Interviewer: This site on a RimI-like acetyltransferase from Streptomycetaceae mixes arginines with nonpolar prolines, leucines and aromatics. How can a nanobody satisfy both kinds of chemistry?

The target is: MEMRSRLEQANDNAAAFWLGQARVHGWEHIRSAGYTAVRCARDAADAHRVVITRPYGEAGELVAELTELFRTWGTVQLCLEDPYGGLDLARFGREASLQMAVMAREPEDASGLGISDRTAAGLTVDEVRDDEDLAAVERAVVEGFPVAARQPWVRGELLPPGLLTLPGYRAWLGRVDGRPAGGCMTYDDGETVGVYWVATLPEHRSQGIARAAVAEALAAHPGRVTTLVATLLGEPLYRRLGFTEQGVTRWWR

The starting nanobody, numbered sequentially rather than by an antibody scheme, is: QVQLQESGGGLVQAGGSLRLSCAASGTIFEFDEIGWYRQAPGKQREWVAGIFLNGIANYADFVKGRFTISRDNAKNTVFLQMNSLKPEDTAVYYCNRRDPVDDDGDGPWGKGTQVTVSS

Folding the sequences together gives this model.
């Protein structure tokens, strides 16, 4: 078996991350050789998710296949991740993001990376061990990264109870003076550890929450390659934590 | 690269209203929040309100019910309507963009716009 690039590993981890969520939610899903698609709930609370995992030969053929899938599924809200840049969904009414970095971190010591001069004095980060703390992470994601279809926060709708009993899923909760402030999740697919749902509540931004949460997650996976997709404004944080760009992706919605 | 320019500040009596503008040059992405912040003399800068491209807005507790953030996408401009102003609202007001993964990177701050609320 040939070694996968860090970009391919990141894409595969993201696809598996969404598949696990599809199983917990009972969502329909498709695993193809070059992509994974997940049919999120029809109530428009979540976007239907597509992760392109391999280069495609004929972009037009893949676009036709995906467009037929969206028609069959009745897709209204979409998040399609294209790390190869060849898909053109604009003629079907979709909008493209600017490119975002797909990043990876080589296995290095993470000790002490979570603390800076900006770290809030009352900040703690703990691994989530129960459904109450998972709900707090969910709220930070829903309210801190607001997708209209997910508002208002409904406990368990995005991150249902029992998600963390599935193999590979872990989560961290940051608190300031005992109050939830932000968090993140990781997914271990057996090859790499993907970092997801890094979010800070609006009133707690610039207090070191995201840095501390991700650093704690890294420290909990010693010796592992980690992967993520960075927003433009979040990329400097990940570079300070030792992540480097492996490719770019464009999201279609 | 997005550049943001604040305007609309001034002197107003308590109970009055002002409307601040944040004009953006460049592209704002759907996951970027344009936020209003303020800094009174001798105090730390504090977040006031934020709005995403899709119109979802959030407010600090101390301004709920008095301030409204909105946007005009055709003009690439974000507004902060400030009603029922109090002397405690006196500050320099800044706009800046951020995203949900916002830890150290508030970005560079502009000069802001002064709001002064007299008794």

Designer: It begins with an acidic CDR3 near target Arg211 and Arg240, and hydrophobic CDR1 and CDR2 residues against nonpolar patches. Every structure and binding effect here is computed, not measured.

Interviewer: What does Asp104Asn do in the binder's CDR3?

Designer: It performs about the same in silico, so the template stays. Asp104 forms salt bridges with target Arg211 and Arg240, whereas Asn hydrogen-bonds to Arg240 and touches Pro236. That charge appears dispensable.

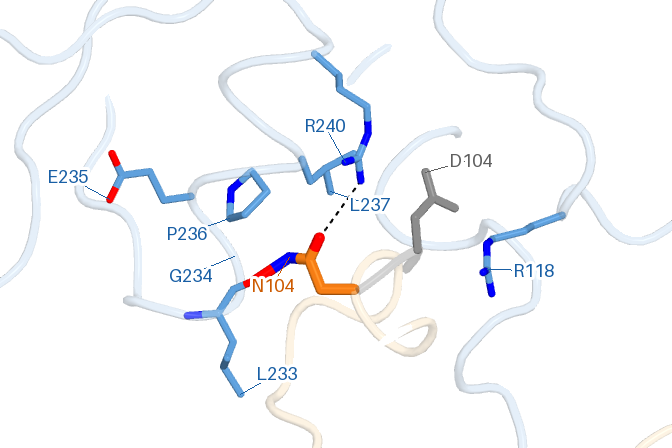
Asp104Asn near target Pro236 and Arg240, with the old side chain gray, the new one orange and target residues blue. These views use one predicted model apiece and draw its polar contacts as dashes; only those that persist from model to model count as bonds in the text.

Interviewer: And Glu33Gln in CDR1 with Asp102Phe in CDR3?

Designer: The pair underperforms badly in silico. In the template, Glu33 pairs with target Arg205, and Asp102 makes a backbone hydrogen bond to Ser206. The mutant has no reliable placement, so the roles of lost charge and added bulk remain unclear.

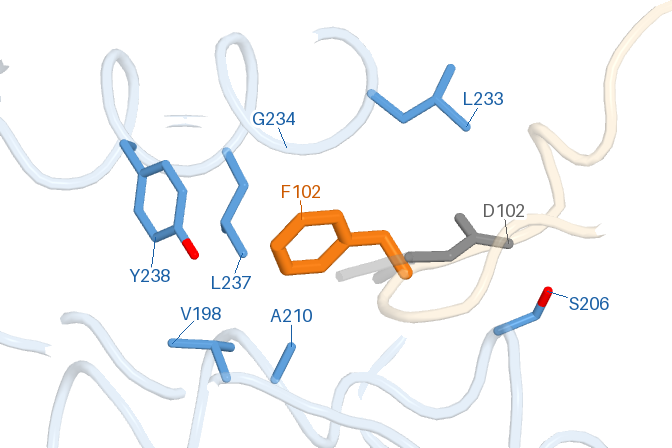
Asp102Phe beside target Ser206, Ala210 and Leu237.

Interviewer: What about Ile56Ser in CDR2?

Designer: It is predicted to diminish binding. Ile56 rests against target Pro146 and Ala148. The mutant's position is uncertain, but a small polar side chain probably covers that nonpolar patch poorly.

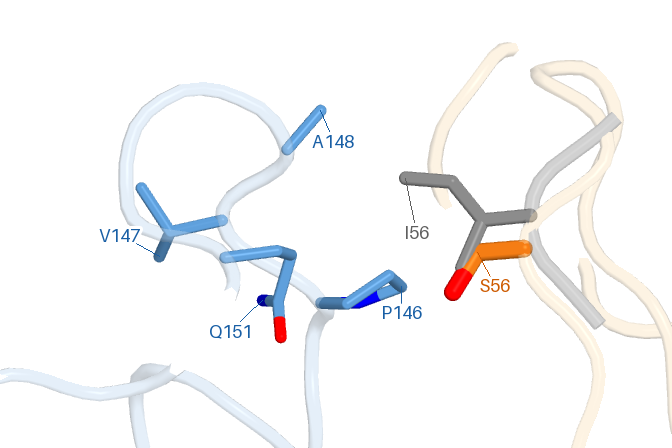
Ile56Ser beside target Pro146 and Ala148.

Interviewer: Suppose Phe52Thr, Arg97Trp and Asp104Gly come together?

Designer: They underperform severely in silico. The original residues meet the target at Pro146, Leu233 and the Arg211/Arg240 pair, respectively. Without a dependable model of the new complex, no single mutation can be blamed.

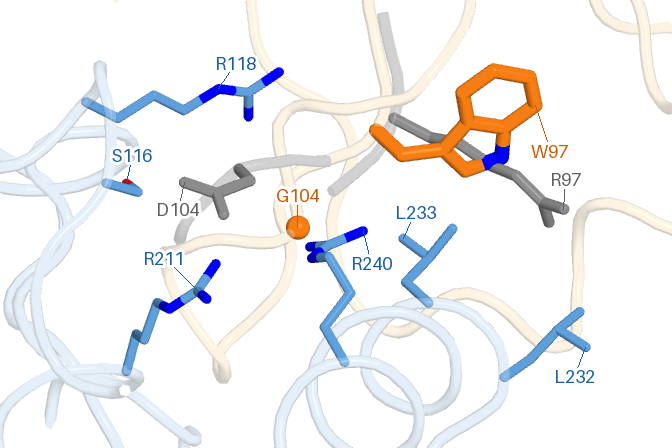
Asp104Gly and Arg97Trp with target Arg211, Leu233 and Arg240.

Interviewer: How does Asp99Arg fare?

Designer: This CDR3 charge reversal is predicted to diminish binding. Arg keeps the contact with target Leu233 but loses hydrogen bonds to Thr231 and Arg205. Binder Phe31, Arg97 and Pro100 also lose contacts, suggesting that the long side chain disturbs its neighbours.

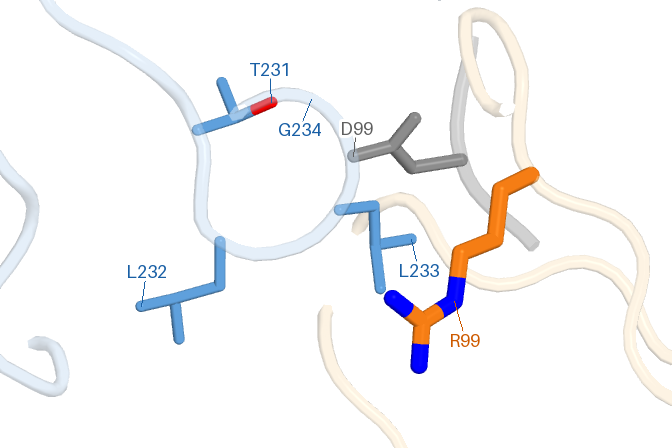
Asp99Arg beside target Thr231 and Leu233.

Interviewer: And Phe52Met, Val101Arg and Asp102Glu?

Designer: In silico, that mutant underperforms by a wide margin, with no trustworthy pose. The template has Phe52 on target Pro146, Val101 against Val198 and Tyr238, and the Asp102 backbone bonded to Ser206. Arginine may not fit the valine's space, though it is not tested alone.

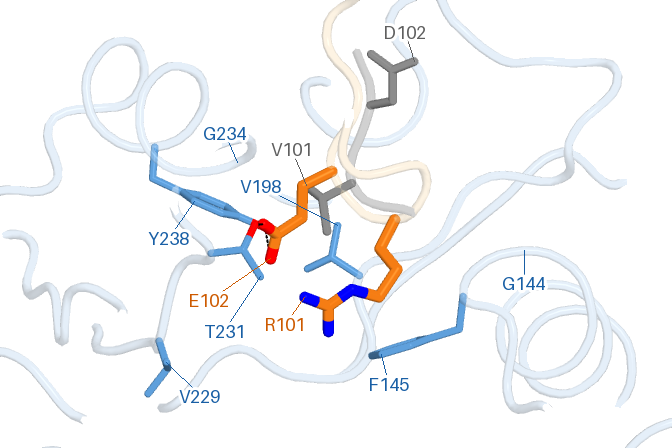
Val101Arg and Asp102Glu near target Phe145, Val198 and Tyr238.

Interviewer: What happens with Arg98Ile?

Designer: It underperforms in silico. Binder Arg98 lies against target Arg205, and the mutant cannot be placed with confidence. Removing a like charge is evidently not enough; branched, nonpolar isoleucine may suit that neighbour poorly.

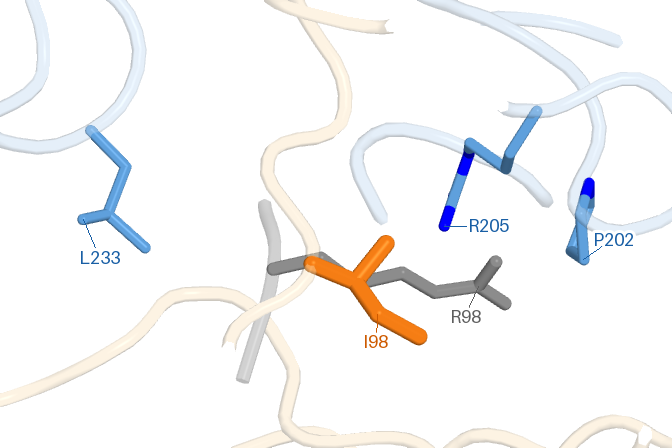
Arg98Ile near target Pro202 and Arg205.

Interviewer: What about Arg98Ser, Asp99Gly and Val101Ser?

Designer: Together they are predicted to boost binding, and this mutant becomes the template. Ser98 adds a backbone hydrogen bond to target Arg205. Gly99 keeps its own but gives up Thr231 and Leu233. Ser101 still touches Val198 and now hydrogen-bonds to Thr231 and Tyr238. Elsewhere, binder Asp32 gains target Leu233, and Glu33 and Phe52 gain Pro202, while Phe31 loses Met100. Smaller residues may help the loop settle, but the credit is shared.

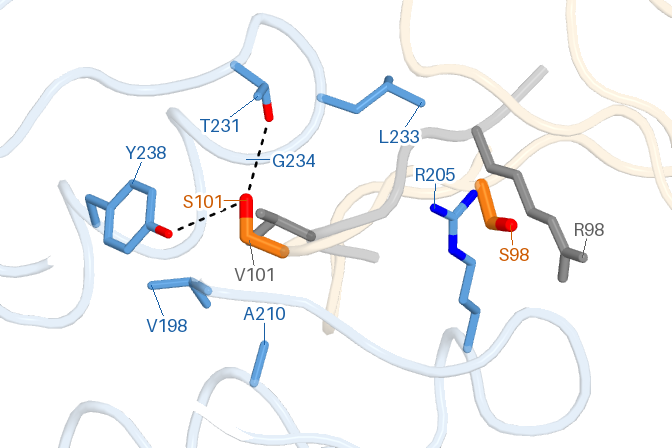
Val101Ser and Arg98Ser with target Val198, Arg205, Thr231 and Tyr238.

Interviewer: And Phe29Gln in CDR1?

Designer: It outperforms the template in silico and is carried forward. Both side chains touch target Leu98 and Leu232, so the contacts do not explain the gain.

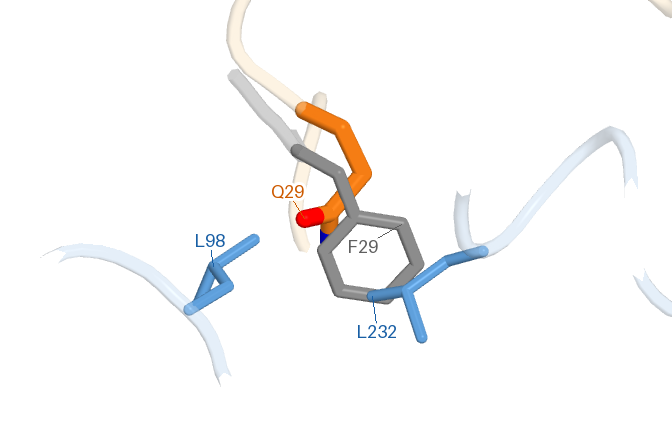
Phe29Gln beside target Leu98 and Leu232.

Interviewer: What do Asn58Leu in CDR2 and Gly99Ser do?

Designer: They are predicted to diminish binding sharply. Leu58 touches target Pro202 as Asn did, while Ser99 keeps the backbone bond to Arg205 and adds Leu233. Binder Pro100 also gains target Gly144. These contacts leave the drop unexplained, though the loop may need glycine's flexibility.

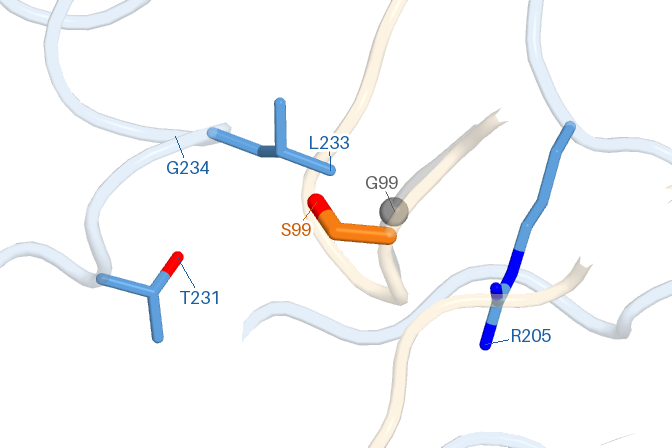
Gly99Ser near target Arg205, Thr231 and Leu233.

Interviewer: How about Glu33Ser with Pro100Tyr?

Designer: The mutant underperforms heavily in silico and has no credible pose. In the template, Glu33 touches target Pro202, while Pro100 nestles against Phe145 and Arg205 and hydrogen-bonds through its backbone to Thr200. Trading a rigid, compact ring for tyrosine could upset that fit, though Ser33 may contribute.

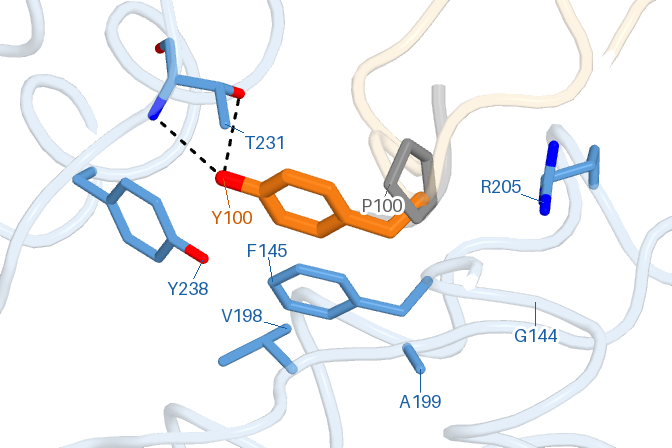
Pro100Tyr among target Phe145, Val198 and Arg205.

Interviewer: And Glu33Lys, Gly99Asp and Asp106Tyr?

Designer: These are predicted to diminish binding greatly. The original residues touch target Pro202, bond to Arg205 and graze Arg118, respectively. The new arrangement is uncertain, but Lys33 might bring positive charge too near Arg205.

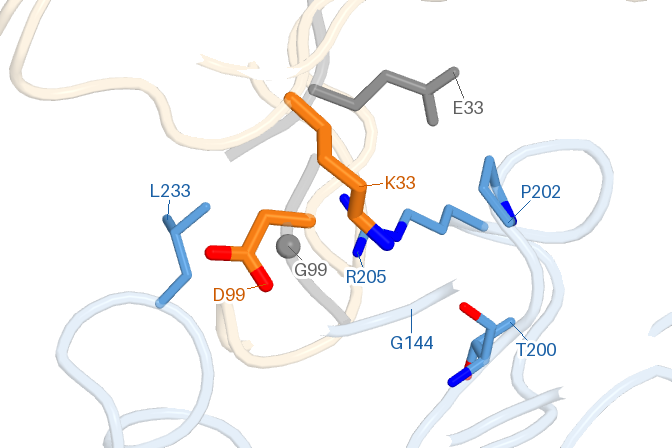
Glu33Lys and Gly99Asp, laid onto the template's pose, near target Pro202 and Arg205.

Interviewer: What about Asp32Trp with Ser98Gln?

Designer: That combination underperforms markedly in silico. Trp32 extends the contact from target Leu233 to Leu232, while Gln98 swaps the backbone bond to Arg205 for a hydrogen bond to Ser206. Binder Asp103 gains bonds to the target backbone but loses Leu237 and its Arg211 salt bridge. The added bulk may displace CDR3.

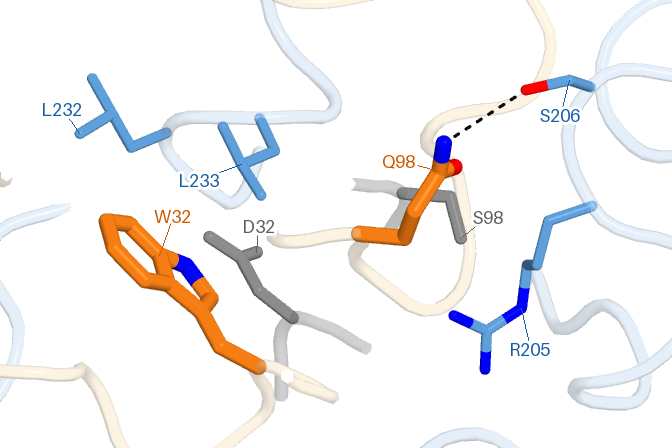
Ser98Gln and Asp32Trp with target Arg205, Ser206, Leu232 and Leu233.

Interviewer: And Glu33Met with Gly107Asn?

Designer: The pair outperforms the template in silico and replaces it. Met33 keeps target Pro202 and also lies along Arg205, plausibly because a flexible nonpolar chain suits both the ring and arginine's hydrocarbon stem. Asn107 brushes Leu233, where Gly had no steady contact, and binder Asp106 gains a salt bridge to Arg240. Either mutation could be responsible.

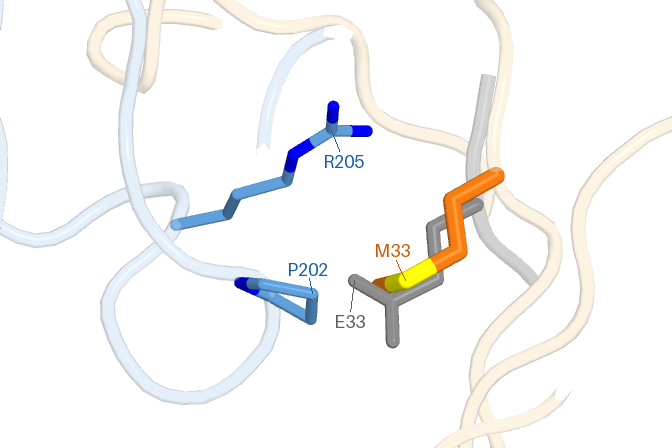
Glu33Met beside target Pro202 and Arg205.

Interviewer: What do Ser98Asn and Ser101Val do?

Designer: They are predicted to diminish binding. Asn98 keeps the backbone bond to target Arg205 but trades serine's other bond there for one to Ser206. Val101 touches Val198, Gly234 and Tyr238, yet cannot hydrogen-bond to the tyrosine. Binder residues 29 to 31 also leave target Leu98, with Phe31 shifting toward Pro146. The serines' hydroxyls may help position the interface.

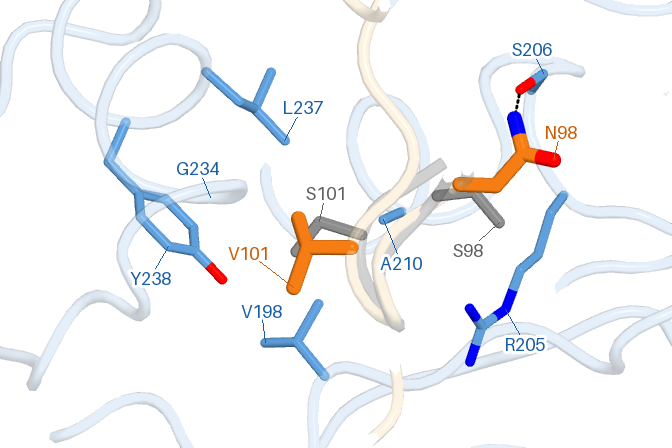
Ser101Val and Ser98Asn with target Val198, Arg205, Ser206 and Tyr238.

Interviewer: Which design comes out best?

Designer: The one carrying Phe29Gln, Glu33Met, Arg98Ser, Asp99Gly, Val101Ser and Gly107Asn. It far outperforms the start in silico, with a confidently modelled interface.

Its sequence is: QVQLQESGGGLVQAGGSLRLSCAASGTIQEFDMIGWYRQAPGKQREWVAGIFLNGIANYADFVKGRFTISRDNAKNTVFLQMNSLKPEDTAVYYCNRSGPSDDDGDNPWGKGTQVTVSS

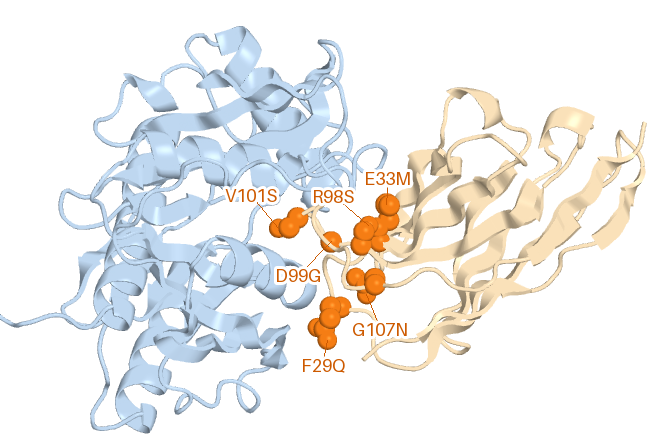
The final complex, with the target pale blue, the binder pale orange and side chains that differ from the start as orange spheres.

Interviewer: So what does this target want from a binder?

Designer: The predictions favor a compact Ser98-Gly99-Pro100-Ser101 stretch that hydrogen-bonds to target Arg205, Thr200 and Tyr238. Around it, they favor hydrophobic cover: binder Phe31 on target Leu98, Phe145 and Trp251, Met33 and Trp47 on Pro202, and Phe52 and Ile56 on Pro146. Position 29 does better with glutamine than phenylalanine. Acidic binder residues meet the target's arginines, Glu30 at Arg253, Asp103 at Arg211 and Arg240, and Asp106 at Arg240, although the charge at 104 seems optional. The predictions argue against a small polar residue at 56 and larger side chains at 98 to 101, though much of that evidence comes from combined mutations.